User: The target is a DUF3421 domain-containing protein from Rhodobacterales.

Target sequence: MMTMTVAAAALLLAPLGADLARAPEVRATPMIRVQAGPDWRMASGGYVPDGAIAQGQENNGEFLYVCAAEAFNGRHVGKVRPGFDGCHYGYGGQEYSTQSYEVMVNNPGYWQQPEYPGAIPNNAFQLGYEADMTPLFLCLAPHNGGYQPGKIGPRTGGCNIGYGGRELTLYDYQVYVY

Starting minibinder: MSKFDDYPNLTEKQKAELDKLLDKAEENPDFDPEDTELALGILYGMFLNGLSPSEMLKEIKEVLKAIKEYKKSQ

Backbone model:
């Protein structure tokens, strides 16, 4: 049973009404899947397909679903729910929205805590990648009264989420493993 | 040439400041060279979160200590 942790509220929140930056259009990148990981369904414009698996939650109780989108010559893992305009993820200090994305529609893994801040378990599912093919994995972190899906990799230093127009790095998180 | 050249959206001044912070982290007795990539990511993440250089130095020292304690418990 997941224990709710009151997130430290010291972080600055983006002003209400701020527009999210649009991710630059990227060229098509071949989908690389090297294991029997989760199944994905194509979606766009904030749509969440029937059968999507909720893995997070906003502070008001609305479910957040895991998505992955090609952007910045990579594949970035993030969050989507009804009312979003796309898959939301962090990159380079900002929160981006990418209109076309995939949504996770089964749950073959489970959540595991890291051994220390920034650690990634050896059995983490690779669900994305940076432009140089550095792997990205799915993480889940308590933040602002909810649980936020995000990305973690060897260079992120923690669980990176898009939130309030910014990319934040969180050090209290779980990683999605098989 | 900065250790942070592969990290997006940093000015040259910001890279220089982060390089100085990394140098100080590397001087810490708890620092293990195997953890260099992790230290880069942690410093970048703290920068994205808006921590000041002095706050970043304090926090990176605590992280290095936590890693060392974990390795000892193996």
């Amino acid at each position: 049973m997941m224990t709710m942790t009151v997130a430290a509220a010291a972080l600055l929140l983006a002003p209400l009404g701020a527009d999210l930056a649009r991710a630059p259009e990227v060229r098509a990148t071949p989908m690389i899947r090297v294991q029997a990981g989760p199944d994905w369904r194509m979606a766009s414009g904030g749509y969440v397909p029937d059968g999507a698996i909720a893995q997070g939650q906003e502070n008001n109780g609305e479910f957040l679903y895991v998505c992955a989108a090609e952007a910045f010559n990579g594949r970035h893992v993030g969050k989507v729910r009804p009312g979003f305009d796309g898959c939301h993820y962090g990159y380079g200090g900002q929160e981006y929205s990418t209109q076309s994305y995939e949504v996770m529609v089964n749950n073959p893994g489970y959540w595991q805590q890291p051994e220390y801040p920034g650690a990634i378990p050896n059995n983490a599912f690779q669900l994305g990648y940076e432009a140089d093919m550095t792997p990205l994995f799915l993480c889940l972190a308590p933040h602002n009264g909810g649980y936020q899906p995000g990305k973690i990799g060897p260079r992120t230093g923690g669980c990176n989420i898009g939130y309030g127009g910014r990319e934040l790095t969180l050090y209290d998180y779980q990683v999605y493993v098989y | 040439m900065s250790k942070f050249d592969d990290y997006p959206n940093l000015t040259e001044k910001q890279k220089a400041e982060l390089d100085k912070l990394l140098d100080k982290a590397e001087e810490n007795p708890d620092f293990d060279p195997e953890d260099t990539e992790l230290a880069l990511g942690i410093l970048y993440g703290m920068f994205l979160n808006g921590l000041s250089p002095s706050e970043m130095l304090k926090e990176i020292k605590e992280v290095l200590k936590a890693i060392k304690e974990y390795k000892k418990s193996q």

Advisor: All structures and effects on binding discussed here are computed predictions, not measurements.

User: In the starting binder, Tyr7 rests against the target's Arg155, and Tyr70 against its Glu115 and Tyr116. What does Y7L/Y70E do?

Advisor: Computed binding goes down sharply, and the model cannot place the binder with confidence. Two aromatic rings are lost, and the new glutamate could repel the target's Glu115, but either edit might be responsible. The starting design remains the template.

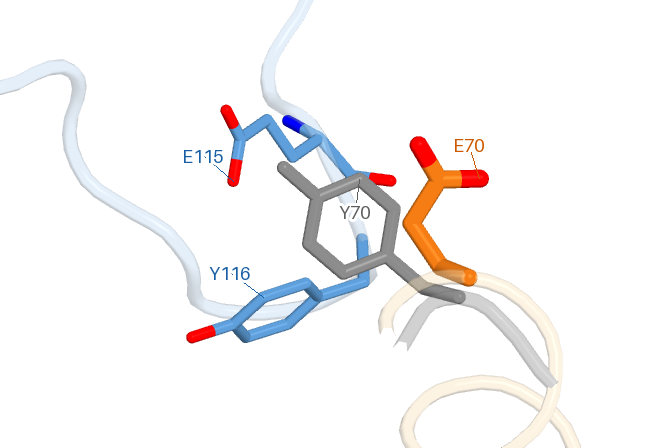
Y70E near the target's Glu115 and Tyr116, with the old side chain gray, the new one orange and target residues blue. These views use one predicted model apiece and draw its polar contacts as dashes; only those that persist from model to model count as bonds in the text.

User: What about I42V/M46A in the binder's second helix? Ile42 touches the target's Gly157, and both residues make backbone hydrogen bonds with its Tyr171.

Advisor: This pair is predicted to strengthen binding and becomes the template. Val42 keeps its hydrogen bond, Ala46 only grazes Tyr171, and the binder's Glu59 now packs against that tyrosine. Smaller side chains may let the third helix approach, though neither edit can be credited separately.

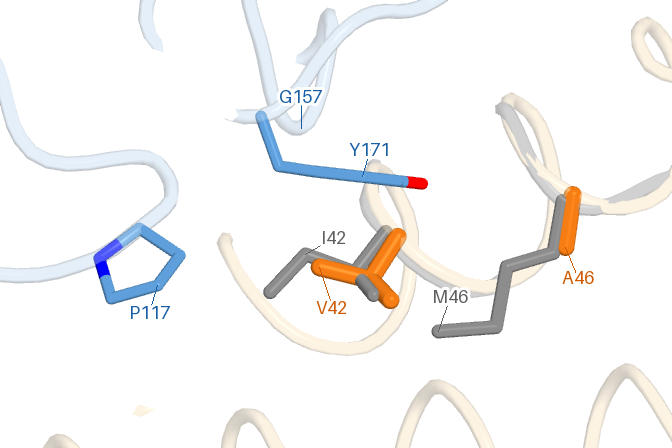
I42V/M46A with the target's Pro117, Gly157 and Tyr171.

User: Val63, in the third helix, makes only faint contact with the target's Pro117. How does V63I fare?

Advisor: Computed binding goes up, so the edit joins the template. Ile63 packs against both Pro117 and Tyr171 of the target, its extra carbon probably filling space between the rings. The binder's Leu38 also gains contact with the target's Gly157, while Val42 loses its backbone hydrogen bond.

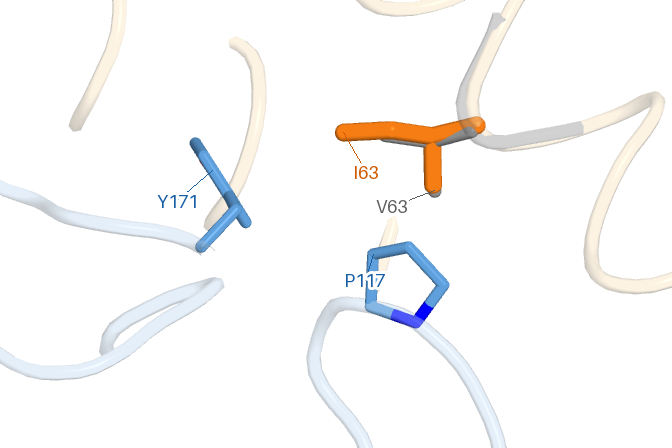
V63I beside the target's Pro117 and Tyr171.

User: The binder's Pro8 sits in a loop, against the target's Tyr91 and Gly92. What happens with P8Q?

Advisor: It is predicted to weaken binding greatly, leaving no reliable pose, and is dropped. Proline restricts the backbone and offers a compact nonpolar ring to the target's tyrosine. Flexible, polar glutamine probably supplies neither benefit.

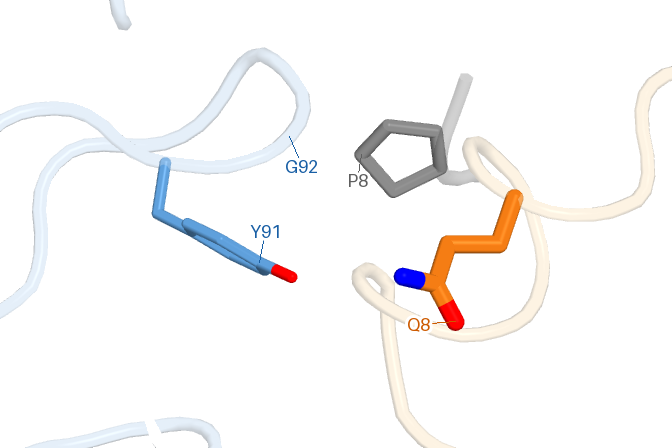
P8Q with the target's Tyr91 and Gly92.

User: And E37M/V42T? The binder's Glu37 lies against the target's Pro154 and Arg155, and Val42 against its Tyr171.

Advisor: Computed binding falls steeply, and the template stands. Met37 keeps the same neighbours, but Thr42 only brushes the target's Gly157 and Tyr171. The binder shifts, with Pro8, Leu38 and Leu48 each losing a contact. Removing a negative charge near arginine could be costly, as could adding a hydroxyl at position 42.

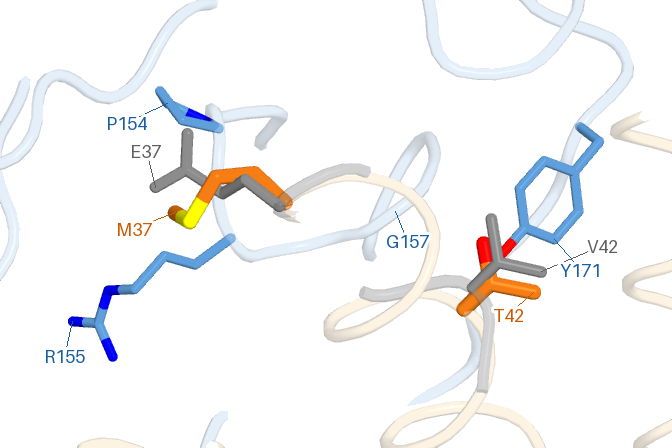
E37M/V42T with the target's Pro154, Arg155, Gly157 and Tyr171.

User: Val42 and Glu59 of the binder both touch the target's Tyr171. What comes of V42T/E59M?

Advisor: A large drop in computed binding rules this variant out, and no dependable pose emerges. It shares Thr42 with the previous variant, which casts suspicion on that edit without clearing Met59.

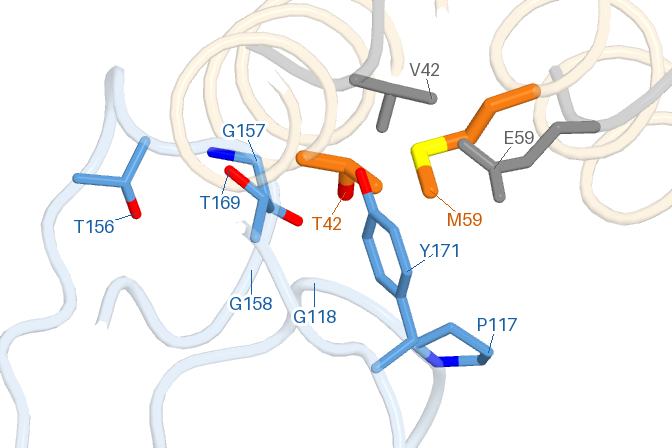
V42T/E59M laid onto the template's pose, near target residues including Pro117, Gly157 and Tyr171.

User: Ala66, in the binder's third helix, packs against the target's Pro117. What is the effect of A66D?

Advisor: Predicted binding is much weaker, so alanine stays. Asp66 scarcely reaches Pro117. A methyl group suits a close approach to that nonpolar ring, whereas a carboxylate would probably have to give up water with no partner to compensate. Aspartate is also less favorable in a helix.

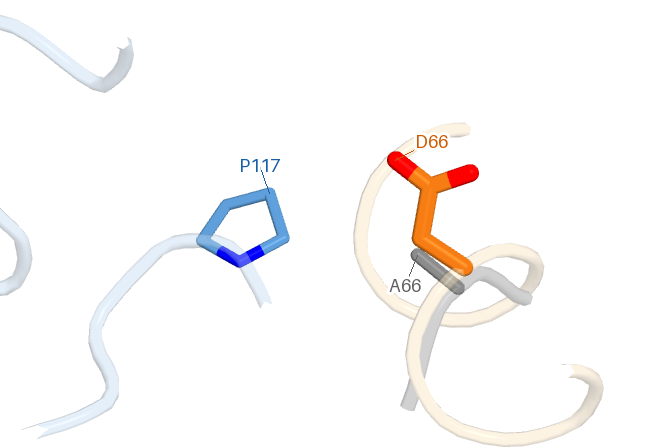
A66D next to the target's Pro117.

User: Consider L38I/L48M. Leu38 covers the target's Gly118 and Gly157. Leu48 touches its Gly93 and Glu167 and makes a backbone hydrogen bond with its Arg166.

Advisor: Computed binding goes down a long way, with no trustworthy placement, and both edits are discarded. They preserve nonpolar character, so shape is the likelier problem. Glycines expose the target's backbone, and a differently branched or longer side chain may fit it poorly. Which position matters more is unresolved.

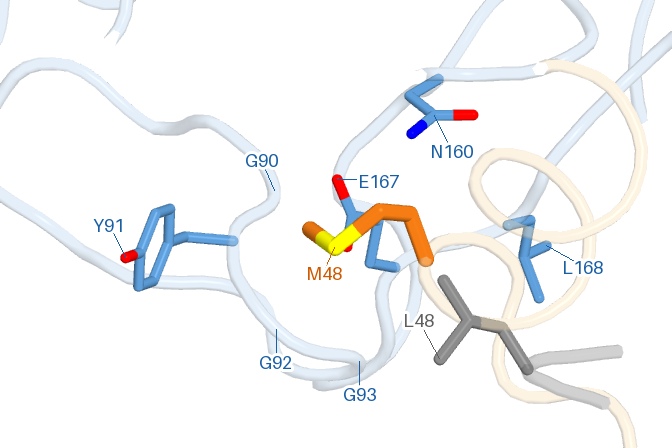
L48M overlaid on the template's pose, near target residues including Gly92, Gly93 and Glu167.

User: How about P8V/L38A? The binder's Pro8 meets the target's Tyr91 and Gly92, and Leu38 its Gly118 and Gly157.

Advisor: The pair is predicted to weaken binding severely and is not kept. The model finds no convincing pose. Valine lacks proline's backbone constraint, and alanine may be too short to reach the glycines, so either could explain the loss.

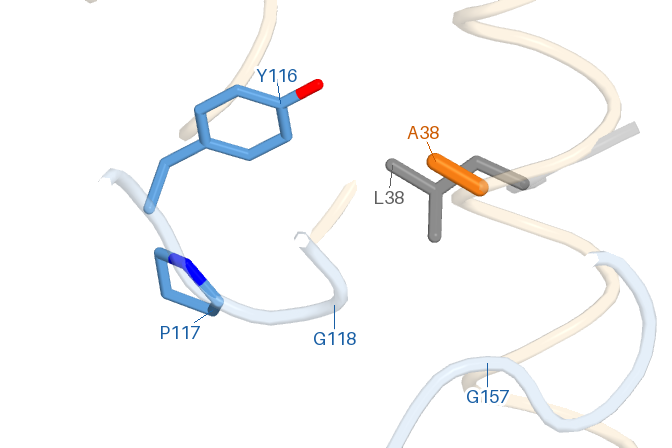
L38A placed on the template's pose, with the target's Tyr116, Pro117, Gly118 and Gly157.

User: The binder's Ile67 leans on the target's Tyr116. What does I67K change?

Advisor: Computed binding holds about level, and the template keeps isoleucine. Lys67 still packs against Tyr116, plausibly using its hydrocarbon stem while the charge stays in water. Elsewhere, the binder's Val42 replaces Leu38 in touching the target's Gly157, and Tyr70 loses a hydrogen bond to the target's Glu115.

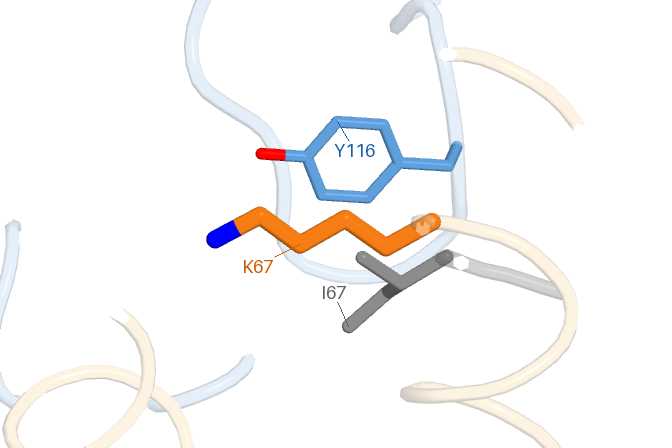
I67K beside the target's Tyr116.

User: What does V42T do alone, given that the binder's Val42 packs against the target's Tyr171?

Advisor: Computed binding plunges, the pose becomes uncertain, and valine is retained. Threonine is nearly the same shape but swaps a methyl for a hydroxyl, so this spot appears to need a nonpolar group. This edit could be enough to explain both earlier pairs containing it, leaving the effects of E37M and E59M unknown.

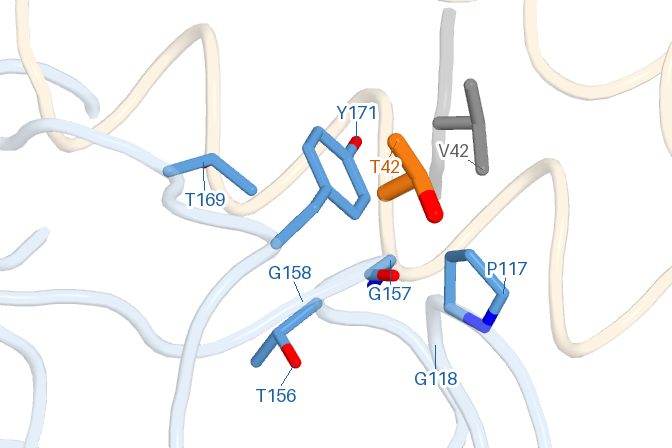
V42T superposed on the template's pose, near target residues including Pro117, Gly157 and Tyr171.

User: In the binder's loop, Pro8 touches the target's Tyr91 and Gly92, and Asn9 hydrogen-bonds to the Gly92 backbone. What about P8R/N9R?

Advisor: These edits are predicted to weaken binding substantially and are set aside. No pose is well supported. Two long, charged side chains may suit this close backbone contact poorly, but since replacing Pro8 alone was already costly, little can be inferred about Arg9.

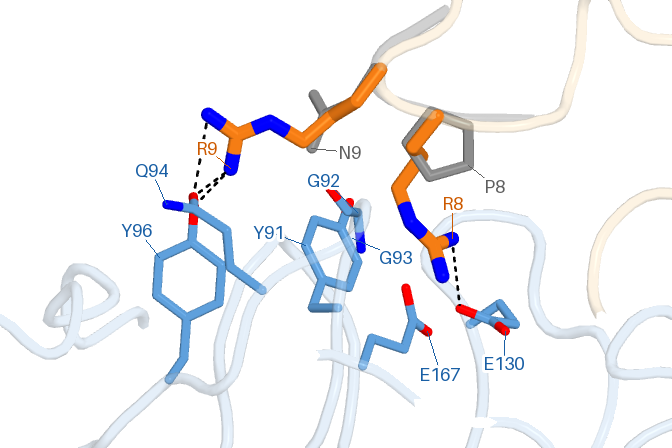
P8R/N9R with target residues including Tyr91, Gly92 and Glu167.

User: Next is L48R/Y70W. Leu48 contacts the target's Gly93, Glu167 and Arg166 backbone, while Tyr70 packs on its Glu115 and Tyr116 and hydrogen-bonds to Glu115.

Advisor: Computed binding goes down heavily, so the template is unchanged. Arg48 finds no stable contact, despite the opposite charge on the target's Glu167. Trp70 keeps the packing without the hydrogen bond, and the binder's Tyr7 leaves the target's Arg155. Losing the nonpolar fit at 48 is a plausible cause, although tryptophan may contribute.

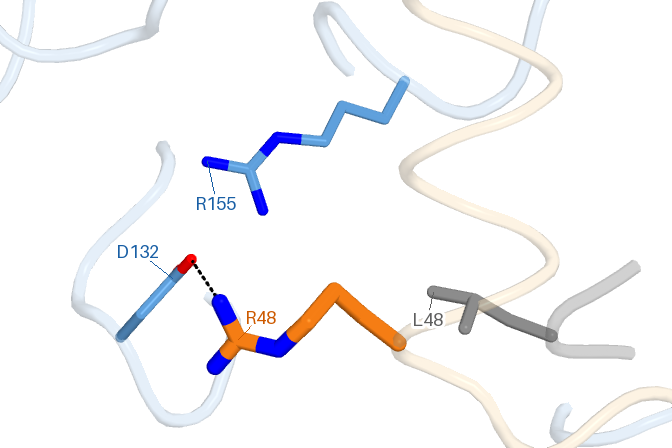
L48R with the earlier binder laid onto the new pose, showing the target's Asp132 and Arg155.

User: How does L48I/E59Q compare? Leu48 sits by the target's Gly93, Arg166 and Glu167, and Glu59 rests on its Tyr171.

Advisor: Computed binding goes up, making this variant the template. Both new residues keep their predecessors' contacts, including the backbone hydrogen bond at 48, and the binder's Val42 gains contact with the target's Gly157. Isoleucine may fit more snugly, or neutral glutamine may sit more easily against tyrosine. The contacts do not settle which.

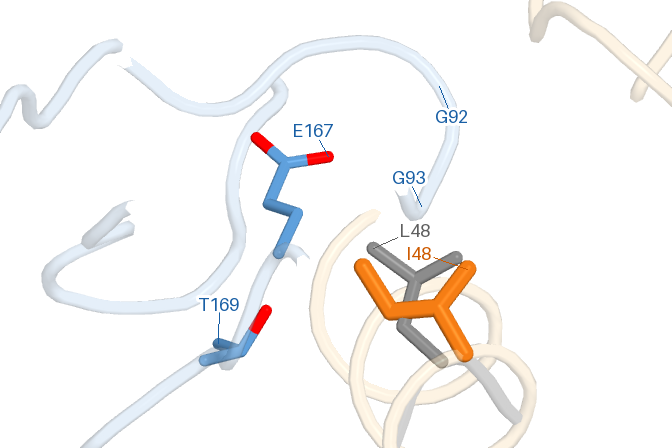
L48I with the target's Gly92, Gly93, Glu167 and Thr169.

User: Ile48 now holds those contacts with the target's Gly93, Arg166 and Glu167, and Asn49 packs on its Thr169 and hydrogen-bonds to that residue's backbone. What follows from I48L/N49G?

Advisor: Predicted binding drops markedly, without a credible pose, and neither edit is adopted. Leucine served at 48 in earlier templates, so glycine is the stronger suspect. It removes the amide that can pair with the target's strand and may loosen the helix.

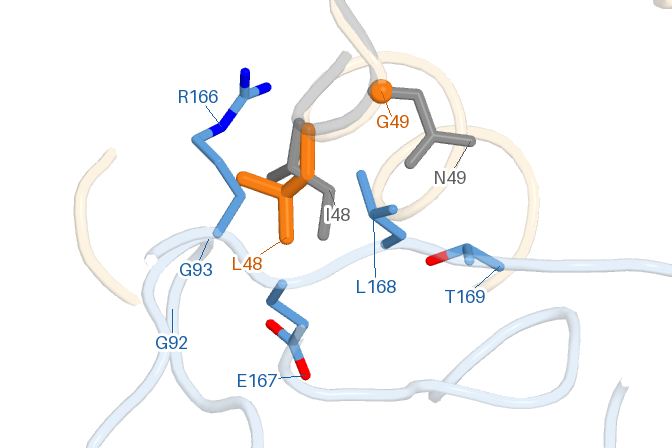
I48L/N49G laid onto the template's pose, near target residues including Gly93, Arg166, Glu167 and Thr169.

User: And N49S/A66S? The binder's Asn49 bonds to the backbone of the target's Thr169, and Ala66 touches its Pro117.

Advisor: This variant is predicted to weaken binding considerably, so the template carries on. The binder's placement is again uncertain. Serine may be too short to replace asparagine's hydrogen bond, and at 66 it brings a polar group toward proline, as aspartate did. Their separate costs are unknown.

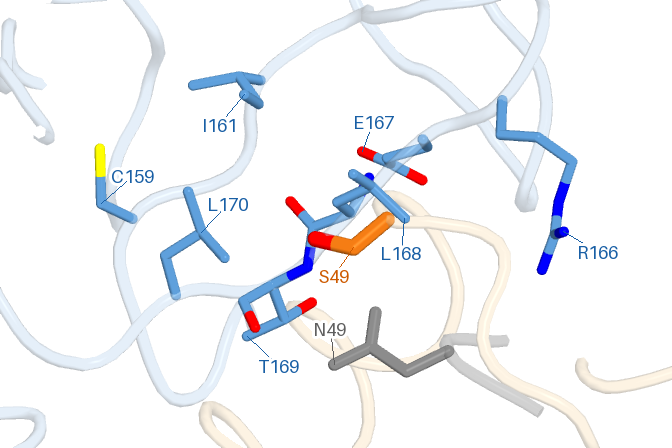
N49S overlaid on the template's pose, near target residues including Glu167, Leu168 and Thr169.

User: Asp6, in the binder's loop, lightly brushes the target's Arg155. What does D6E do?

Advisor: Computed binding is essentially unchanged, and aspartate stays. Glu6 comes close to the target's Asp132, another negative charge. Any repulsion seems to matter little, perhaps because this position lies at the interface's edge.

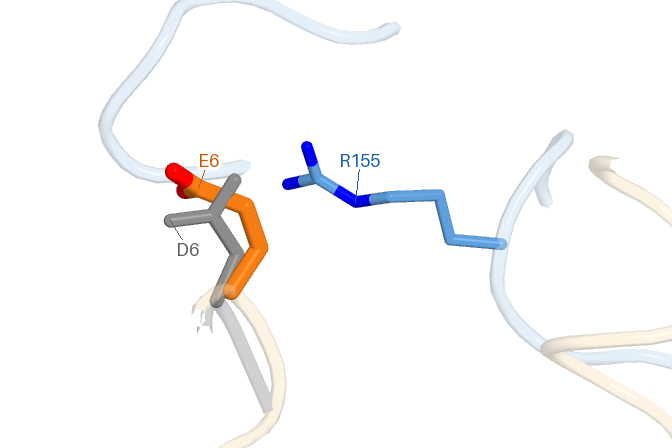
D6E near the target's Arg155.

User: What happens with P8T/E37Q? The binder's Pro8 lies against the target's Tyr91 and Gly92, and Glu37 against its Pro154 and Arg155.

Advisor: Computed binding goes down sharply, no firm pose is found, and the edits are rejected. Every variant lacking Pro8 has fared this way, so its loss may suffice. Glutamine could also remove an attraction to the target's Arg155, but that is not isolated.

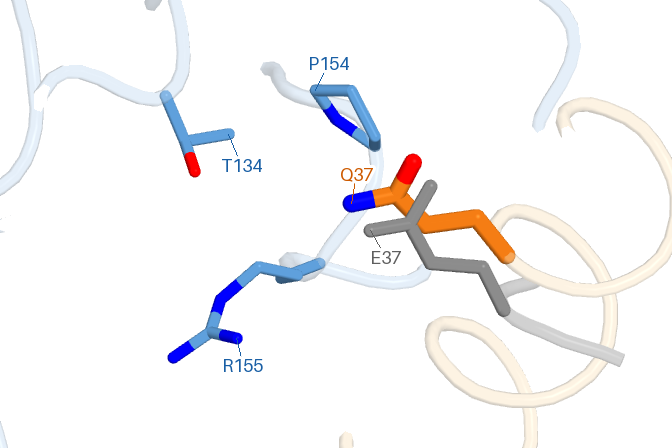
E37Q with the target's Thr134, Pro154 and Arg155.

User: Which design is best overall, and what does this target want from a binder?

Advisor: The best carries I42V/M46A/L48I/E59Q/V63I. It has a confidently modelled interface and is predicted to bind far more strongly than the starting design.

Final sequence: MSKFDDYPNLTEKQKAELDKLLDKAEENPDFDPEDTELALGVLYGAFINGLSPSEMLKQIKEILKAIKEYKKSQ

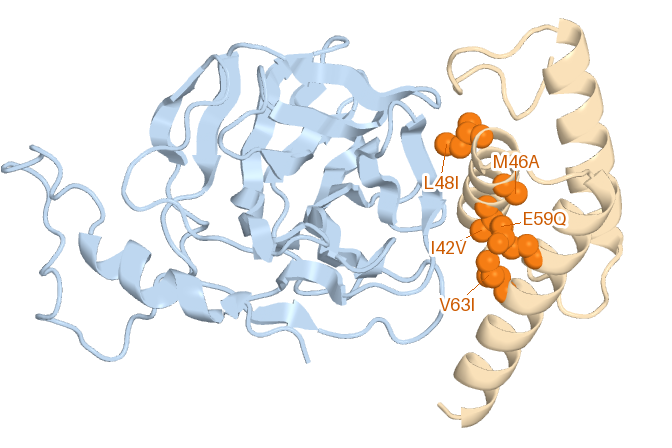
The final complex, with the target pale blue, the binder pale orange and side chains that differ from the start as orange spheres.

The predictions favor close nonpolar packing around the target's Pro117, Gly118, Gly157 and Tyr171. The binder supplies this with Leu38, Val42, Ile63 and Ala66, with Gln59 also resting on Tyr171 and a small Ala46 nearby. Single edits give the clearest guidance: isoleucine over valine at 63, no threonine at 42 and no aspartate at 66.

Along the target's Arg166 to Thr169 strand, the predictions favor a branched nonpolar residue at binder position 48 and asparagine at 49, both hydrogen-bonding with the target. The binder's loop does best with Pro8 against the target's Tyr91 and Gly92, and Asn9 bonding to the Gly92 backbone.

The binder's Tyr7 and Glu37 flank the target's Arg155, and Tyr70 covers its Glu115 and Tyr116. These are worth keeping, although, like positions 9, 38, 48 and 49, they were changed only in pairs. Position 67 tolerates lysine and position 6 glutamate. Above all, the predictions favor keeping Pro8 and keeping polar groups out of the tight nonpolar contacts.